# Designing a minibinder for a HAD domain-containing protein

The target is a HAD domain-containing protein from Chitinibacteraceae.

Target sequence: MDPKSSIFIYLDFDGVLHQDGEPAIDENGRLCKNPNLFCWLDDLQHVLNDFEDVRIIVSSDWRRLFEDETLIRLLGNVGSRFSGVVECTNSERYVEILQDASNRKIIYWLAIDDHESIEVAAPSDERLIFCRPDKGIGELAKQEELKQKIRALQKKIQSP

Starting binder, the first reference: MKFEEVRGYAPDIAEALMQPEKLTRSERRFLMAIWTILQNNIPLTLDEEDEREFKRILRRVLGQ

Computed backbone of the complex, before any changes:
Amino acid sequence: MDPKSSIFIYLDFDGVLHQDGEPAIDENGRLCKNPNLFCWLDDLQHVLNDFEDVRIIVSSDWRRLFEDETLIRLLGNVGSRFSGVVECTNSERYVEILQDASNRKIIYWLAIDDHESIEVAAPSDERLIFCRPDKGIGELAKQEELKQKIRALQKKIQSP
Amino acid sequence: MKFEEVRGYAPDIAEALMQPEKLTRSERRFLMAIWTILQNNIPLTLDEEDEREFKRILRRVLGQ
């Protein structure tokens, strides 16, 4: 895949594919399961089904905790789009993504994230899709925004 | 640090997350990711660098 002509999505997990659960331990000392883990993954898959050439780079903190093979499995049917992880640095999320895109020479990319640095920058950077952490990509307006932005990038690729 | 050892820290992780004013946003996101993974029984391993950061955060927040 030619990174100069491909569309990449920098994908966060927490606050995008699910909301955070409350830290809770039951009366038997066991962790209360988050029944909504990855509950919005199917929404992302639905959006992306119309776009075969869209790839994913994982920007989530989960990238610190798992090897690529595990991240691919966690992403289910979207995992075939996996193209790597953002290198961990001491920078804020937005800067990490900018550095990764520059290092990979990626021209056409979007970021889907609930991080504060993305929220602050999104009004000035059309590549950023800020998610509310309690709705993530499950929010229909964000799904539509993603579709429209992918289509806009496809037009740029066809008519550079 | 292997999954069972990280799991043994679950009460400390929960206690630290209940004190968000003592955490930077980056620290909170790191602990919350670990918590979320643990509560769904997804095996994780912390490498040496992440183990040091994990223990540093918990010691600072919990006064250990």

All structures and binding effects here are computed predictions that experiments would have to confirm.

## Variant 1

The binder carries A14P, I42V and L44N. A14, in helix 1, grazes target P23. In the loop after helix 2, I42 rests against target W62 and F66, and L44 against F66. Should this count as a gain-of-binding variant?

No, it is predicted to lose much of its binding, and no reliable complex emerges. Proline may distort the helix, while valine and asparagine offer less nonpolar surface to the target's aromatic rings.

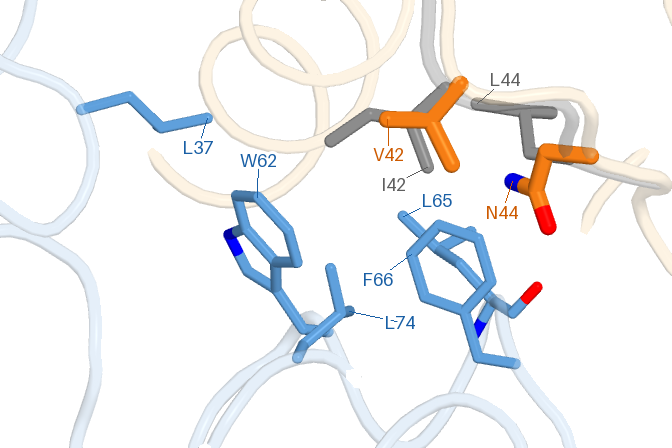
I42V and L44N overlaid on the reference pose near target W62 and F66, with old side chains gray, new ones orange and target residues blue. Here and below, any dashes link polar atoms that lie close in one sampled model; the description keeps to bonds found in a majority of the models.

## Variant 2

A14S changes the alanine beside target P23, and F30V replaces a helix 2 ring lying against target R64. If only improved binders are worth making, does this one qualify?

It doesn't; predicted binding falls sharply, and the binder's placement is uncertain. Valine lacks the flat face that an aromatic ring offers arginine, though the serine may also contribute.

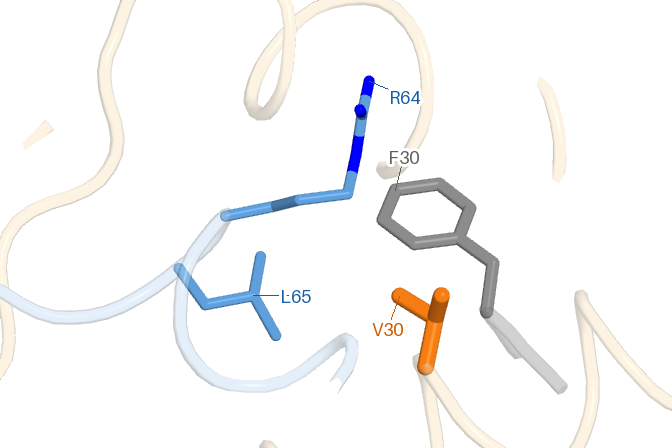
F30V beside target R64 and L65.

## Variant 3

The mutations are A10L, I34L and D50E. Binder A10 touches target L31, I34 touches target L65, and D50, in helix 3, forms a salt bridge with target R64. Is this variant a weaker or stronger partner?

Much weaker, the prediction suggests, with no dependable arrangement of the chains. Two of these mutations preserve chemistry, so side-chain shape or length may matter, or leucine may be too large for position 10.

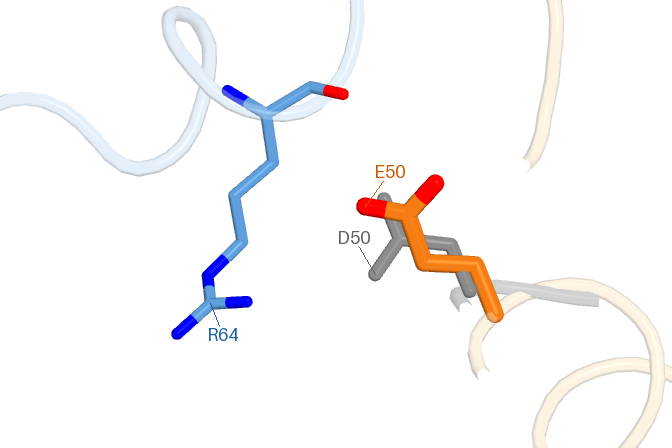
D50E beside target R64.

## Variant 4

This variant combines W35F and E53D. Binder W35, in helix 2, spreads over target P23, A24, I25 and L31, while E53, in helix 3, brushes target R64. Would these mutations disrupt binding?

No, they are predicted to enhance it, and the variant becomes the reference. F35 retains only target P23 and L31, but D53 forms a salt bridge with R64. Binder R25 also pairs with target E116, and Q39 hydrogen-bonds to the target's E22 backbone. These polar gains may outweigh the smaller ring's reduced coverage.

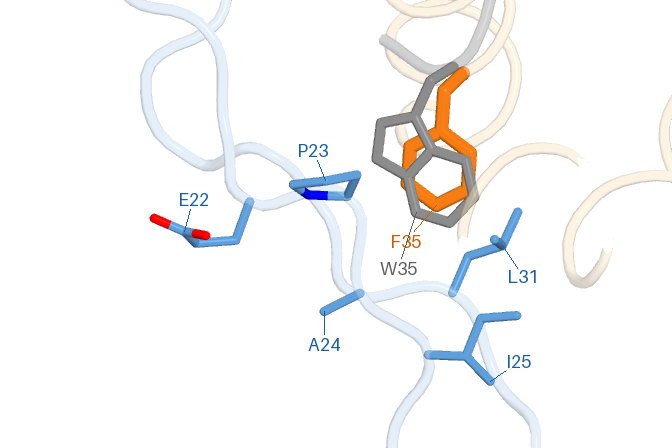
W35F beside target P23, A24, I25 and L31.

## Variant 5

Next come A14V, R29M and F35M. Binder A14 now meets target I25, and F35 covers target P23 and L31. R29, in helix 2, hydrogen-bonds to target H115 and pairs with E116. Is this a gain-of-binding variant?

No, a large loss is predicted, and the model cannot place the binder reliably. Methionine removes a positive charge at one site and an aromatic ring at the other, and either could be costly.

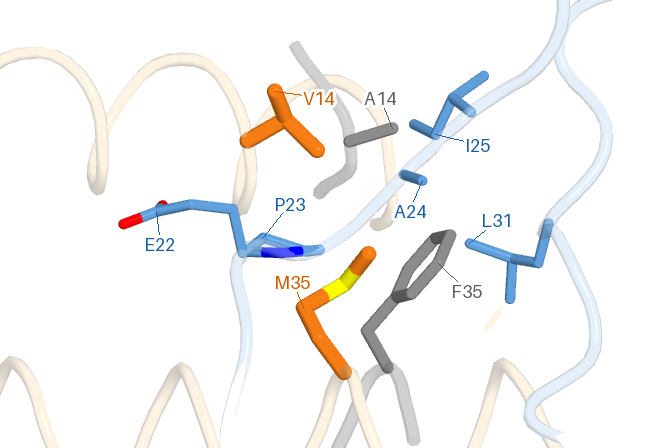
F35M and A14V near target P23, I25 and L31.

## Variant 6

The mutations are R25S, I37P and E49R. In binder helix 2, R25 forms a salt bridge with target E116, and I37 sits against target W62, L65 and F66. E49, in helix 3, has no lasting target contact. Does this variant earn a place among improved binders?

It does; predicted binding rises greatly, making it the new reference. S25 hydrogen-bonds to target E116, P37 stays against W62 and F66, and R49 finds no steady partner. Binder T36 and I42 gain contacts with target W62 and L74, respectively, and T45 makes a backbone hydrogen bond with target L65. Proline may reshape the helix end and seat the following loop better, although its effect is not isolated.

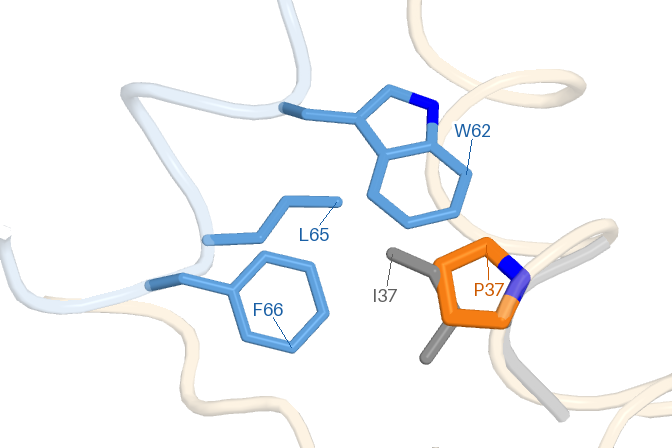
I37P beside target W62, L65 and F66.

## Variant 7

R29L and F30L alter neighbors in helix 2. Binder R29 forms salt bridges with target D114 and E116 and touches H115, while F30 lies against target R64. Does the pair make a weaker or stronger partner?

Far weaker, according to the prediction. L29 keeps only the H115 contact, and L30 just skims target D61 and R64. Leucine can neither pair with carboxylates nor stack like a ring, which plausibly explains the decline.

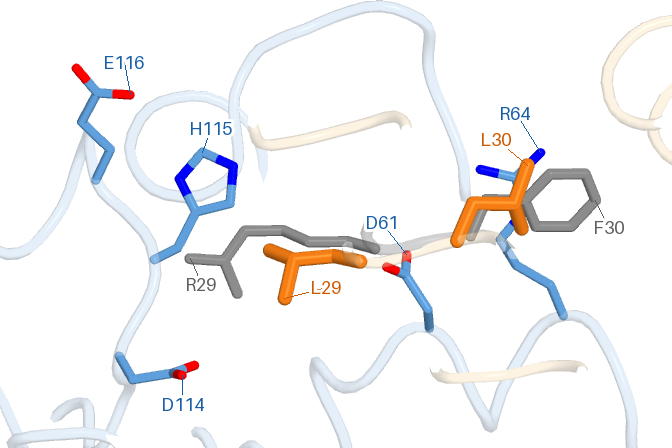
R29L and F30L near target D61, R64, D114, H115 and E116.

## Variant 8

This variant carries S25F, F35V and Q39D. Binder S25 hydrogen-bonds to target E116, F35 covers target P23 and L31, and Q39 hydrogen-bonds to the backbone of target E22 and C32. Would binding be disrupted?

Yes, severely, in the model. F25 and D39 still touch the target but lose those hydrogen bonds, and V35 reaches only L31. Aspartate is shorter than glutamine and cannot donate to backbone carbonyls, so lost polar contacts probably compound the lost ring.

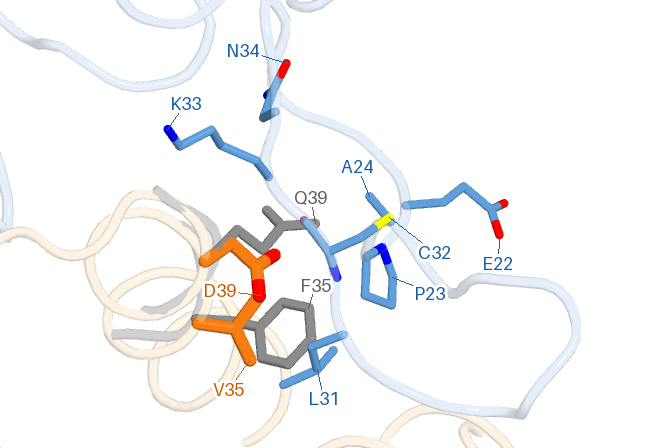
Q39D and F35V near target E22, P23, L31 and C32.

## Variant 9

The mutations are M18R, L44M and D53G. Binder L44 leans on target F66, while M18 and D53 only graze target P23 and R64, respectively, in the current reference. Should this count as a gain?

No, predicted binding is about the same, so the reference stays. M44 contacts target L65 as well as F66, R18 remains peripheral, and G53 has no steady contact. Flexible, nonpolar methionine seems an acceptable substitute for leucine, and the other positions had little contact to lose.

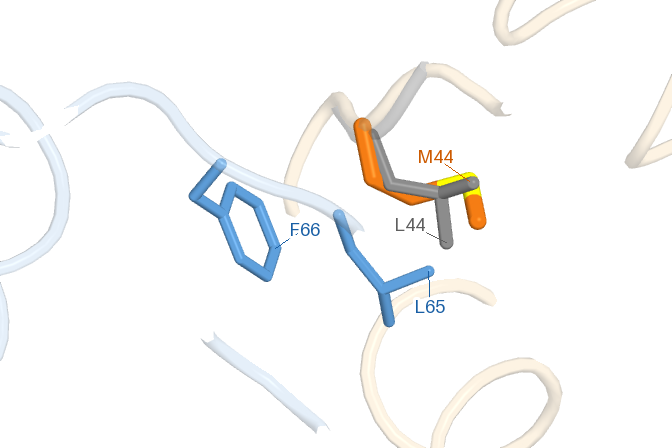
L44M beside target L65 and F66.

## Variant 10

Here N40V joins L44F and T45F. Binder N40 hydrogen-bonds to the target's N34 backbone and touches target L37. L44 meets target F66, and T45 shares a backbone hydrogen bond with target L65. Does this variant qualify as an improvement?

It doesn't; predicted binding goes down. V40 keeps the L37 contact and F44 reaches L65 and F66, but both hydrogen bonds disappear. Binder I42 also loses target W62 and L74, suggesting that the bulky rings displace the loop.

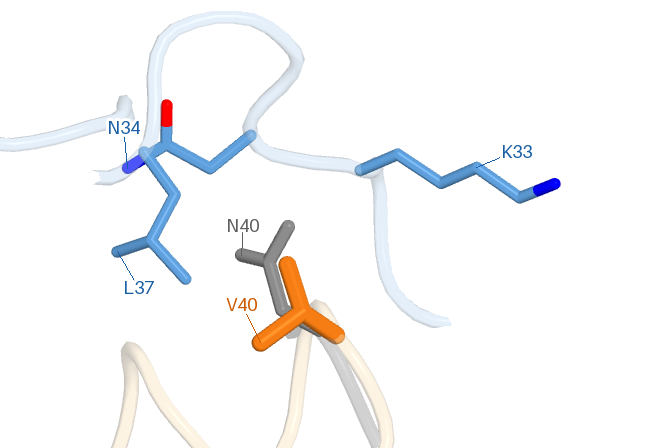
N40V beside target K33, N34 and L37.

## Variant 11

F30Y adds a hydroxyl to the binder ring against target R64, and L44I moves the branch point of the side chain against target F66. Is the result a weaker or stronger partner?

Weaker, by prediction. Both contacts persist, but binder T45 loses its backbone bond to target L65. Isoleucine's branching close to the backbone may shift the loop, though the contacts do not settle which mutation is responsible.

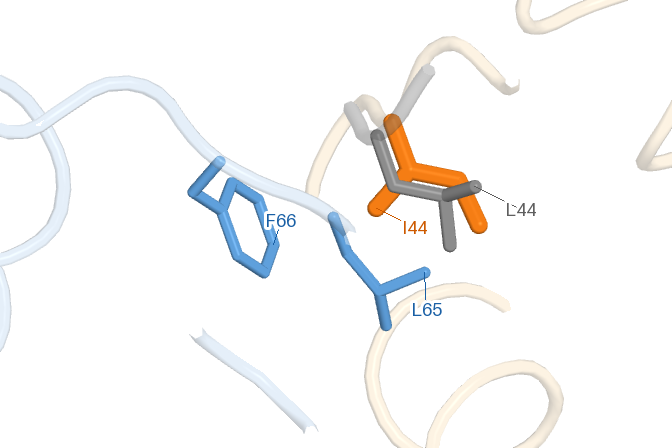
L44I beside target L65 and F66.

## Variant 12

F30D and P37F both fall in helix 2, where binder F30 meets target R64 and P37 nestles against target W62 and F66. Would they disrupt binding?

Yes, the predicted disruption is large, leaving no trustworthy bound structure. Aspartate's charge may be a poor substitute for a ring against R64, and phenylalanine may crowd a site that accommodates proline or isoleucine.

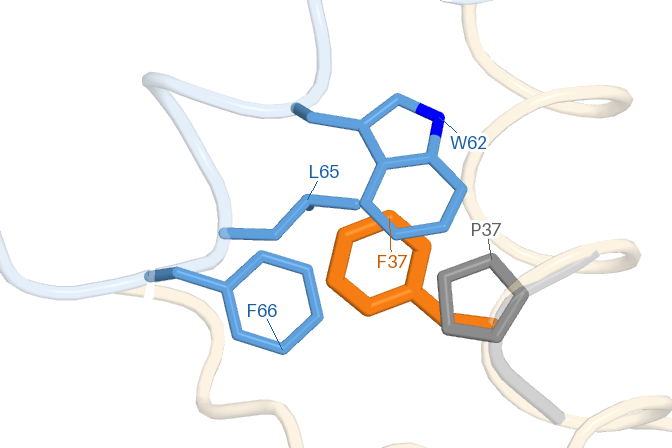
P37F overlaid on the reference pose near target W62, L65 and F66.

## Variant 13

The mutations are Q39V, I42L and D53R. Binder Q39 bonds to the backbone of target E22 and C32, I42 contacts target W62, F66 and L74, and D53 lies near target R64. Is this a gain-of-binding variant?

No, predicted binding drops steeply, and the docking is unreliable. Valine has no side-chain hydrogen bonds to offer, leucine changes the loop's nonpolar shape, and arginine could repel R64. Any of these might contribute.

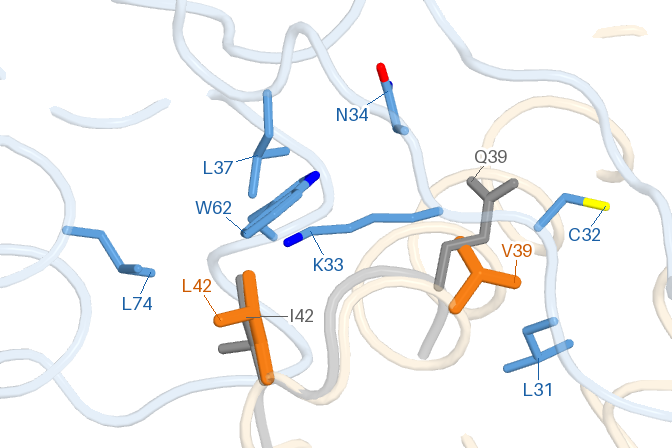
Q39V and I42L overlaid on the reference pose near target C32, N34, W62 and L74.

## Variant 14

This variant combines A10R, A14I and L44K. In binder helix 1, A10 touches target L31 and A14 skims target P23 and I25. L44 rests on target F66. Would it make a shortlist of improved binders?

It wouldn't; predicted binding is much lower, with no credible complex. Larger residues may crowd helix 1 against the target, while lysine puts a charge beside a nonpolar patch.

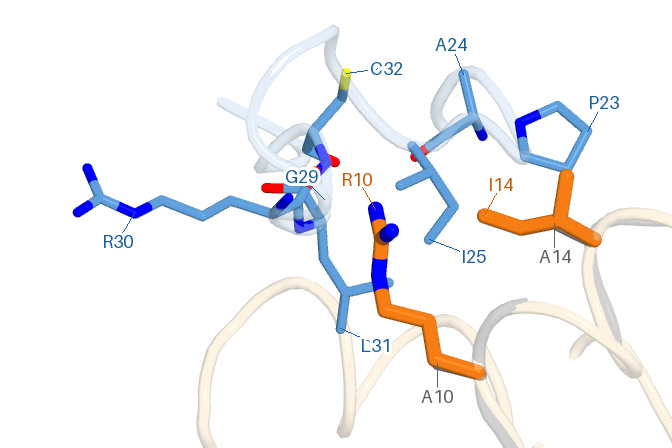
A14I and A10R overlaid on the reference pose near target P23, I25 and L31.

## Variant 15

The mutations are P11R, I42F and L44D. Binder P11 brushes target I25, I42 contacts target W62, F66 and L74, and L44 adjoins F66. Is this a weaker or stronger partner?

Far weaker, the model indicates, and its position on the target is unresolved. Aspartate is costly to bury against F66, and phenylalanine may not fit the space isoleucine fills.

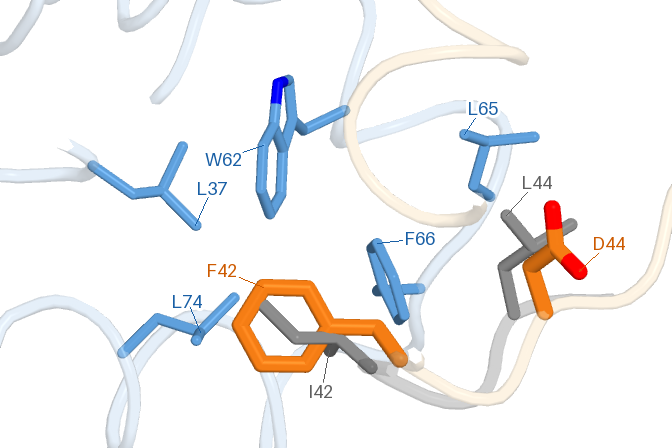
I42F and L44D near target W62, L65, F66 and L74.

## Variant 16

R29K and D50N accompany F35W, which restores the starting tryptophan. Binder R29 pairs with target D114 and E116, F35 covers target P23 and L31, and D50 forms a salt bridge with target R64. Would these mutations disrupt binding?

No, they are predicted to enhance it, and this variant becomes the reference. K29 forms salt bridges with target D12 and D114 and hydrogen-bonds to the target's D14 backbone. W35 regains target A24 and I25 and bonds to the E22 backbone. N50 hydrogen-bonds to both the side chain and backbone of R64. Lysine's compact charged tip may suit the acidic cluster, and both the indole and the amide add hydrogen-bond donors, but the credit cannot be divided.

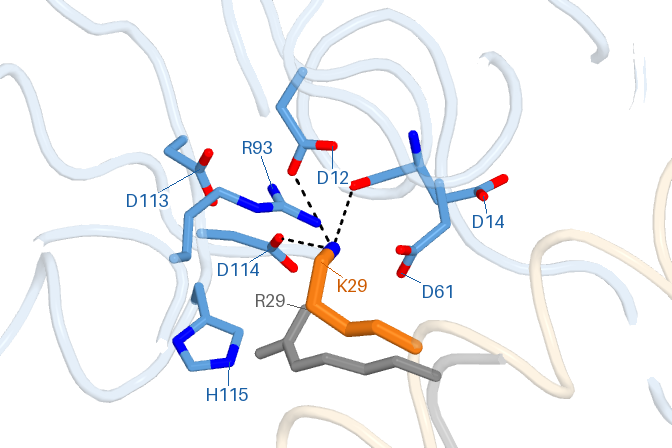
R29K near target D12, D14, D114 and H115.

## What the predictions favor

Variant 16 is the best design overall, with a confidently modelled interface and far better predicted binding than the start. It carries R25S, R29K, I37P, E49R, D50N and E53D.

Final binder: MKFEEVRGYAPDIAEALMQPEKLTSSERKFLMAIWTPLQNNIPLTLDERNERDFKRILRRVLGQ

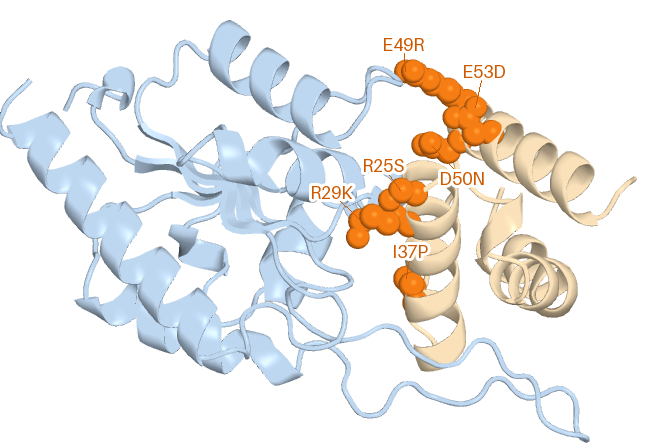
The final complex, with the target pale blue, the binder pale orange and side chains that differ from the start shown as orange spheres.

Because every variant combines mutations, these preferences are inferences. Along binder helix 2, the predictions favor a positive charge at 29 for the acidic cluster around target D114, and phenylalanine at 30 against target R64. They favor an aromatic ring at 35 over target P23 and L31, and glutamine at 39 to bond with the target backbone.

Against target W62, L65 and F66, they favor proline at binder position 37, isoleucine at 42 and leucine or methionine at 44, with the backbone bond from T45 intact. Binder N40 supplies another bond to the target backbone, while N50 and D53 complement target R64.

The predictions argue against replacing the binder's alanines at 10 and 14, removing the charge at 29, or losing the rings at 30 and 35. They also disfavor polar or charged residues at 44 and extra bulk at 37 or 42. Even conservative swaps deserve caution, since shape appears to matter as much as chemistry on this surface.